The target is a HEPN domain-containing protein from a Euryarchaeota archaeon.

Target sequence: MAIRPETKVWWGQAQRDFAIARLTHGERAYDAAVFFCEQASQKALKALILHRTAKMPPRIHNLPELGRLVGVPAKLSRFLAELQPHYIRTRYPDAAGAVTNKIYDGRLSLHFQRGTEKVLDWVRSRLR

Starting binder: SKEEEIEFLELFMEQLLEMIEEEYDRMQEFKKNSKGHPNYKEIVEYYINQIKIYQRIYNRAKKEVKELKQ

In silico complex, binder last:
């Protein structure tokens, strides 16, 4: 089935965000990598909502809610809930202690990248 | 295809320029509103470092596009 141009835009943005996550991880910018994992997951789920409804995705920023709207498997739903709080923590470097506490390391970044890849793979299979 | 790869990279570069601009704006907002912050210098340096990282990623993508077009 042909994918609508609007769906391709959201999906393309998700893929680019995930590429940025991998590249910022390579630069040891682990907080940025986790942020872009959240962004990629959000945009991928919105692409699927648009694909199914032919309507603008909702202005929802809550990953578990987006996952529920498209019916992600339970394991992915738990991952999305785990990822959600890190959006705030990575956007405000002082509030999350990212500058002073170095909360994010390579292991945590890879953890979120692996889960995000599974989200993108799951969405890709539903965009057919 | 080569054309699809170029398109991806050009959109990617455009996004990185927007990200650099956004980080700069956040840094300026922080400098304006938070001069007394106990971690002021560290947070400014954080923003500068993030901008430099995005610039390096941008430059790598730009080089790759140039090579693909030749």

Every structure and binding outcome described here is computed, with no experimental measurement behind it.

## Candidate 1: H37F and N39R

Substituting H37F and N39R in the starting binder, our first template, gives a large predicted loss. Both sit in a loop, where H37 hydrogen-bonds to the target's D94 and N39 has no steady partner. Phenylalanine cannot make that bond, but the candidate cannot be placed reliably, so the cause stays open.

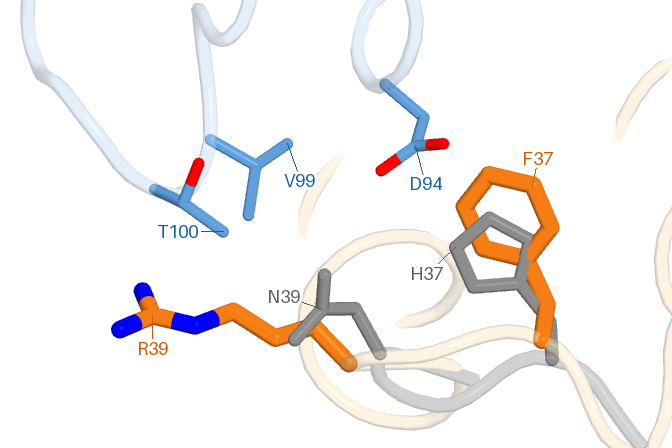
H37F and N39R, overlaid on the template's pose near target D94, V99 and T100, with old side chains gray, new ones orange and target residues blue. Here and below, any dashes link polar atoms that lie close in one sampled model; a bond that most other predictions lack is treated as absent in the text.

## Candidate 2: I53H and I57S

Together, I53H and I57S are predicted to destabilize the complex severely. In helix 2, I53 lies against the target's E27, and I57 against its L23 and T24. The candidate docks differently, with H53 on target Q13 and S57 grazing V9. Polar replacements probably strip away the greasy surface that locates this helix.

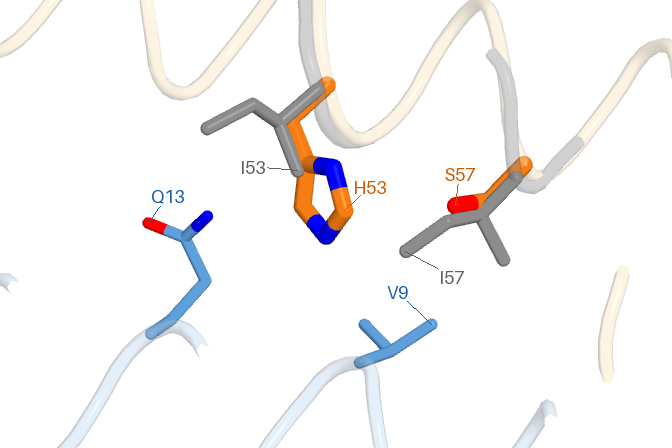
I53H and I57S near target V9 and Q13, with the old binder overlaid on the new pose.

## Candidate 3: L11A and I57V

L11A with I57V also brings a large predicted loss. L11, in helix 1, rests on the target's R16, while I57 covers its L23 and T24. Both replacements are nonpolar but smaller, and no dependable pose emerges. Size may therefore matter as well as hydrophobicity at one or both sites.

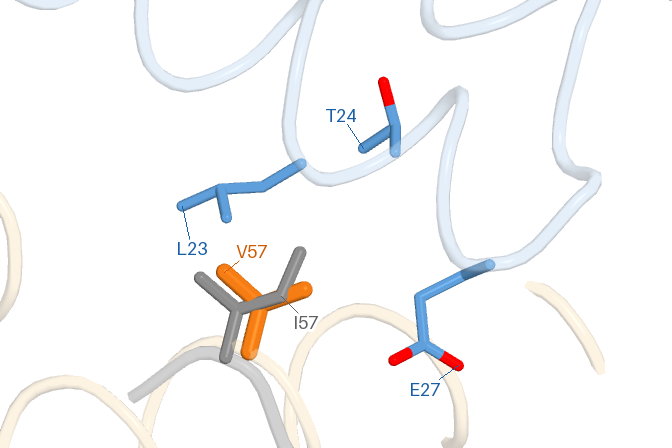
I57V beside target L23, T24 and E27.

## Candidate 4: L11Y and R60W

The predicted loss from L11Y and R60W is severe. Tyrosine puts a ring where leucine met the target's R16, and tryptophan removes the charge behind R60's salt bridge to target E27. Crowding or lost attraction could be responsible, but the pose is too uncertain to tell.

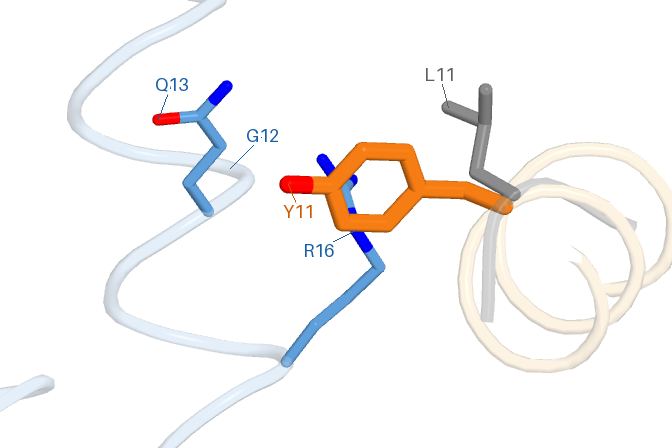
L11Y, overlaid on the template's pose near target G12, Q13 and R16.

## Candidate 5: E42P and I43V

E42P and I43V are predicted to destabilize the complex greatly. The contacts hardly explain it: position 42 still only brushes the target, V43 keeps isoleucine's contact with target D94, and binder Y54 gains one with target F36. Proline lacks a backbone amide hydrogen and may disturb helix 2.

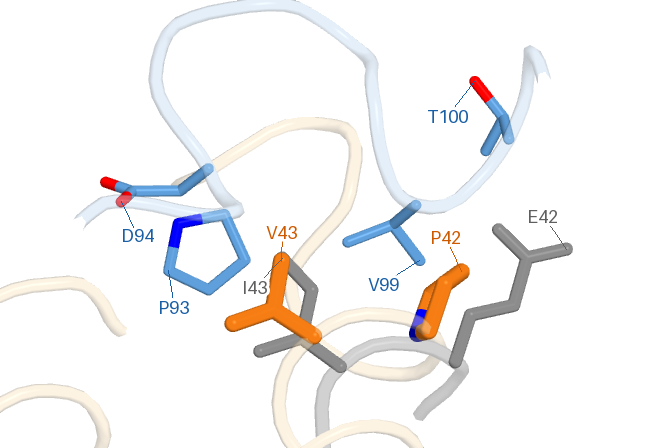
E42P and I43V near target P93, D94, V99 and T100.

## Candidate 6: F12I and R56E

Combining F12I with R56E yields a predicted loss. F12 spreads across the target's R16, A19, I20 and L23, whereas isoleucine reaches only R16. In helix 2, R56's salt bridge to target E27 gives way to neighboring negative charges. Repulsion is a plausible cost, and a few new contacts elsewhere evidently fail to compensate.

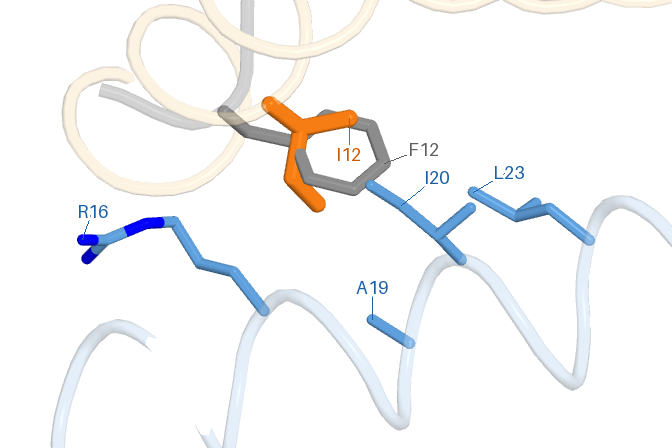
F12I beside target R16, A19, I20 and L23.

## Candidate 7: R26Q and I43Y

A large predicted loss follows R26Q and I43Y. R26, in helix 1, lies near the target's R91, so removing its charge looks helpful on paper. Tyrosine, meanwhile, adds bulk where I43 meets target D94. The candidate finds no reliable placement, leaving either substitution suspect.

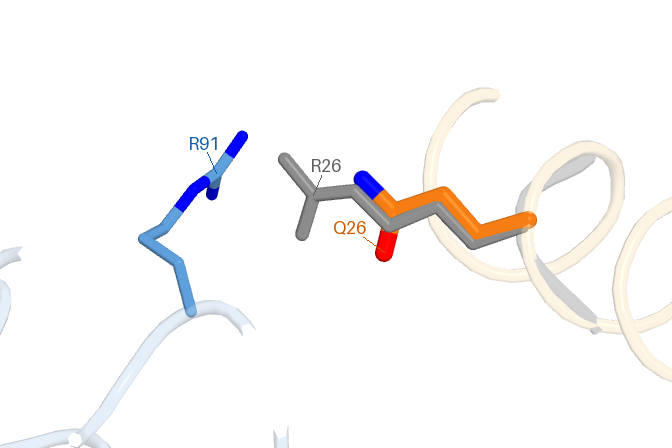
R26Q, overlaid on the template's pose near target R91.

## Candidate 8: F12Q and Q15D

F12Q and Q15D produce a predicted gain and become part of the template. Of phenylalanine's broad footprint, Q12 keeps only the target's I20. Binder position 15 trades its hydrogen bond to target D17 and its contact with I20 for a salt bridge to R16, which plausibly outweighs having D17's negative charge nearby.

Neighbors adjust too. Binder F8 reaches target A19, binder L16 meets target I20 as M19 leaves it, and R26 hydrogen-bonds to the backbone of target R91. Neither substitution can be credited alone.

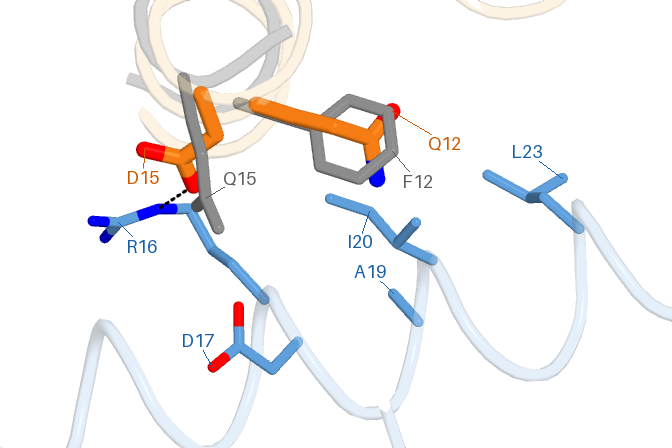
F12Q and Q15D among target R16, D17, A19, I20 and L23.

## Candidate 9: F8N and H37N

On this new template, F8N with H37N is predicted to destabilize the complex sharply. F8 lies across the target's Q15, R16 and A19; asparagine merely grazes R16, and the binder shifts. H37 is by now only skimming target A95 and N37 has no steady contact, so the missing ring at position 8 is the likelier cause.

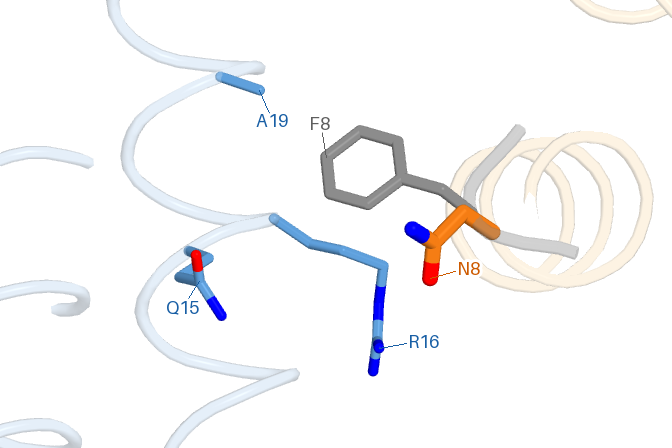
F8N beside target Q15, R16 and A19.

## Candidate 10: R26E and I53V

R26E and I53V give a large predicted loss. Glutamate might be expected to attract the target's R91, but it cannot donate the hydrogen bond that R26 makes to that residue's backbone. Valine also shortens the side chain lying against target E27. Without a trustworthy pose, these remain only possible explanations.

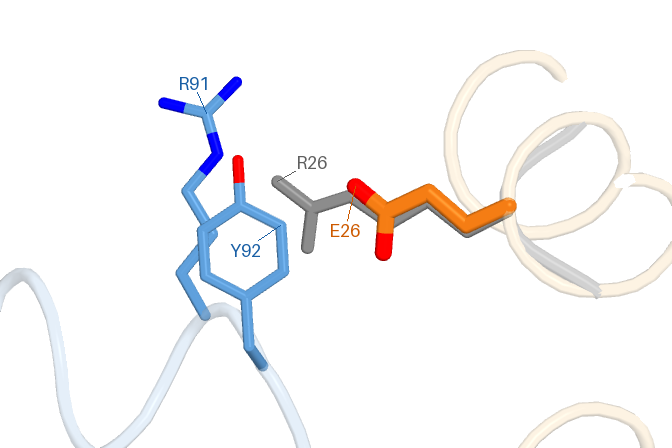
R26E, overlaid on the template's pose near target R91 and Y92.

## Candidate 11: Y54W and R56H

With Y54W and R56H, the predicted loss is again large. Y54 in helix 2 contacts the target's T24 and F36, while tryptophan sits against A32, F35 and F36. H56 retains a hydrogen bond to target E27 in place of the salt bridge. The binder shifts, forming new contacts but pulling F8 off target Q15, R16 and A19. The larger ring may be forcing a poorer fit.

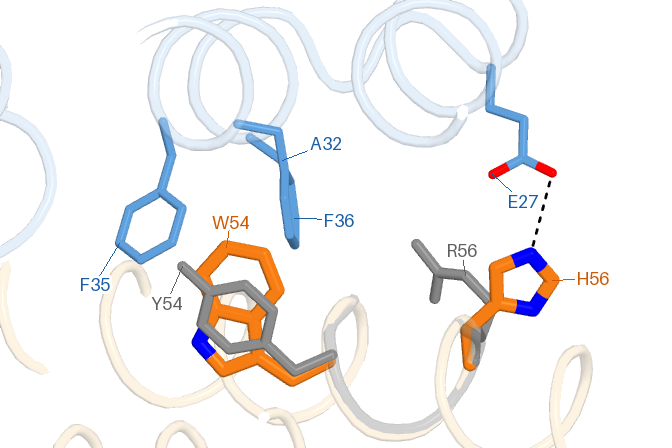
Y54W and R56H near target E27, A32, F35 and F36, with the old binder overlaid on the new pose.

## Candidate 12: Q12M and M19Y

Q12M and M19Y are predicted to stabilize the complex, and both join the template. Methionine extends position 12 from the target's I20 to its R16 and L23, recovering much of the original nonpolar coverage. Y19, also in helix 1, keeps M19's contact with target F36, adds I20, and hydrogen-bonds to target D17 and K43.

Tyrosine seems well matched to this site, offering a ring to the hydrophobic residues and a hydroxyl to the charged ones. The gain belongs to the pair, however, and comes despite R26 losing its backbone hydrogen bond.

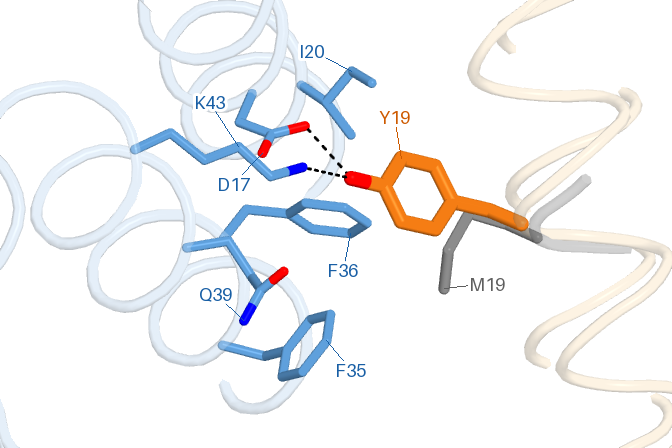
M19Y among target D17, I20, F35, F36, Q39 and K43.

## Candidate 13: M12F and I57T

M12F with I57T leads to a large predicted loss. Phenylalanine touches the same target residues as methionine: R16, I20 and L23. Threonine only brushes target L23, where I57 covered L23, T24 and E27. The pose shifts and binder F8 leaves target A19. Suspicion falls on position 57, as with the earlier serine and valine, though each had a companion substitution.

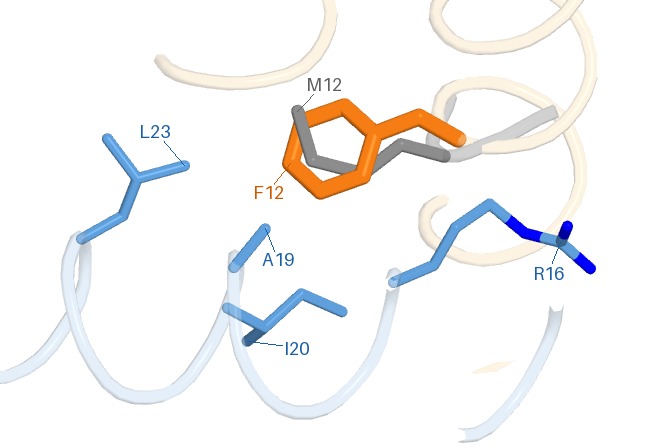
M12F beside target R16, A19, I20 and L23.

## Candidate 14: E42W and R56K

E42W and R56K leave predicted stability essentially unchanged, so the template stays. Tryptophan reaches the target's P93 and N101, where glutamate only skimmed V99. Lysine preserves the salt bridge to target E27 and lies against it. Binder R26 and Y46 also gain contacts, yet the extra surface brings no clear benefit.

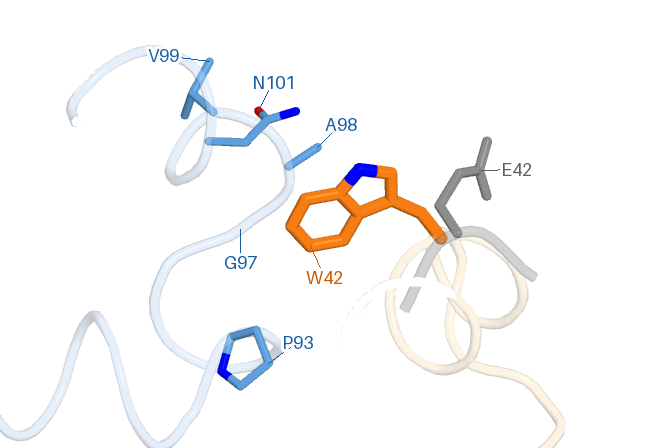
E42W near target P93, G97, A98, V99 and N101.

## Candidate 15: L16A and Y47Q

The pair L16A and Y47Q is predicted to destabilize the complex. Binder L16 in helix 1 meets the target's I20, and Y47 in helix 2 meets its P93; neither replacement holds a steady contact. M12, Y19 and I53 also lose some packing, despite gains elsewhere. Leaving those nonpolar target residues less covered probably accounts for the loss.

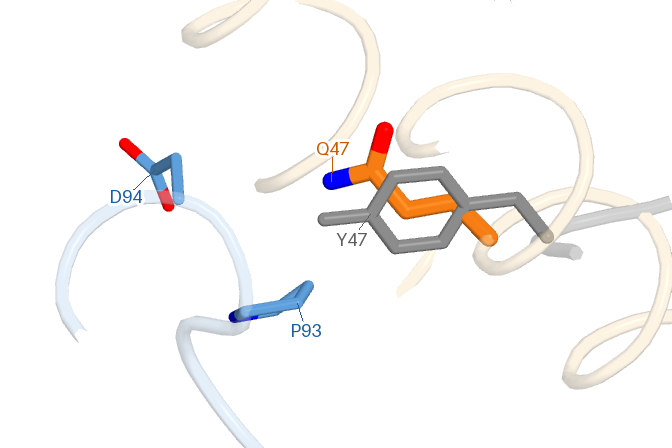
Y47Q beside target P93 and D94.

## Candidate 16: Y19R and H37N

Y19R and H37N make no appreciable predicted difference and are not kept. Arginine gives up tyrosine's hydrogen bonds and its contact with target I20, but lies along target F35 and F36, whose rings can suit a long cationic side chain. R26 regains its bond to the target's R91 backbone. Position 37 remains marginal, and its tolerance of asparagine here further implicates F8N in candidate 9.

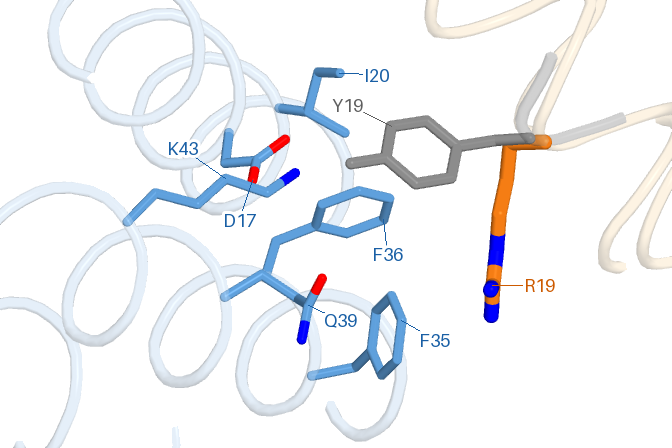
Y19R among target D17, I20, F35, F36, Q39 and K43.

## Candidate 17: Q50L and R56K

The prediction is level with the template for Q50L and R56K, so neither is adopted. Q50 in helix 2 skirts the target's A29, D31 and A32, and leucine just grazes A32, apparently burying little. Lysine again maintains the salt bridge to target E27, suggesting that position 56 needs positive charge more than arginine specifically.

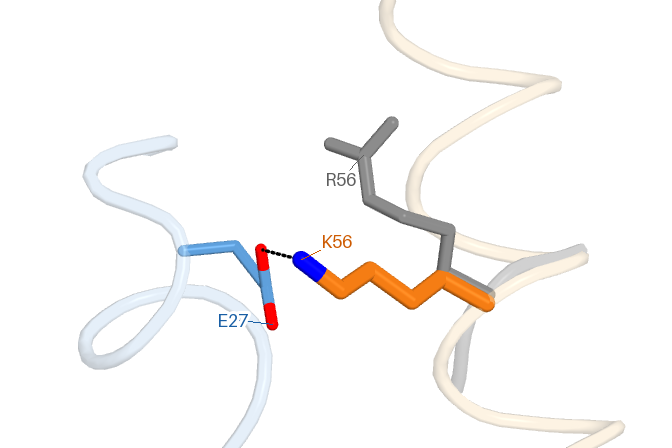
R56K beside target E27.

## Candidate 18: F8W and L11F

Enlarging two helix 1 residues, F8W and L11F, causes a predicted loss. Tryptophan keeps the target's R16 but loses its Q15 and A19, while F11 contacts R16 just as leucine does. The bigger side chains reach less of the target overall, perhaps because they fit poorly around the same arginine.

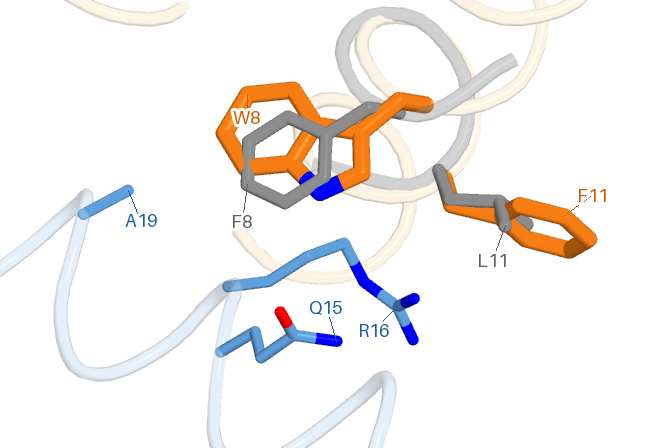
F8W and L11F near target Q15, R16 and A19.

## Candidate 19: L11M and R26K

L11M with R26K is predicted to be about neutral, and the template stands. Methionine takes over leucine's contact with the target's R16. K26 hydrogen-bonds to the backbone of target R91 and touches Y92, while binder Y46 gains target N101. Both substitutions conserve the original chemistry, which may explain why they are tolerated.

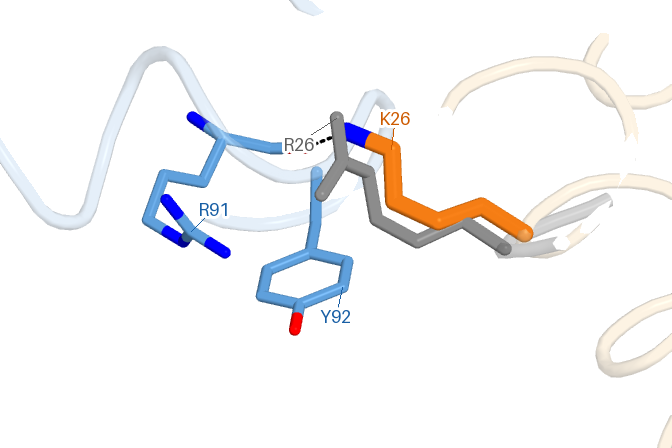
R26K beside target R91 and Y92.

## What the target wants

The best design is candidate 12, a large predicted gain over the start, with a confidently modelled interface. Its net substitutions are F12M, Q15D and M19Y.

Final binder: SKEEEIEFLELMMEDLLEYIEEEYDRMQEFKKNSKGHPNYKEIVEYYINQIKIYQRIYNRAKKEVKELKQ

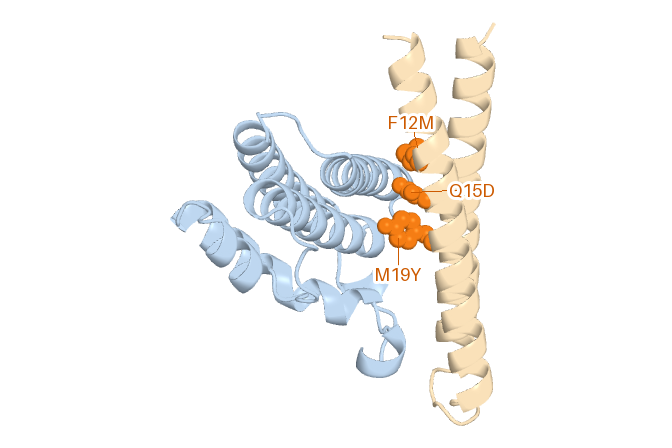
The final complex, with the target pale blue, the binder pale orange and side chains that differ from the start as orange spheres.

On helix 1, the predictions favor nonpolar coverage of the target's R16, A19, I20 and L23. The binder supplies it with phenylalanine at 8, leucine or methionine at 11, methionine at 12 and leucine at 16. An acid at 15 pairs with target R16. Position 19 suits a large side chain against target F36, either tyrosine, which also bonds to D17 and K43, or arginine. Position 26 appears to prefer arginine or lysine, despite the nearby target R91.

On helix 2, they favor keeping isoleucine at 43, 53 and 57, against target D94, E27 and the L23 and T24 patch, respectively. Binder Y46 and Y47 cover target P93, with Y46 also hydrogen-bonding to D31, and Y54 meets target T24 and F36. Positive charges at 56 and 60 pair with target E27. Positions 37, 42 and 50 seem peripheral.

The predictions argue against smaller or polar residues at 53 and 57, removing the positive charges facing E27, proline in helix 2, and larger rings at 8, 11, 43 or 54. Because every candidate carries paired substitutions, each single-position preference is an inference.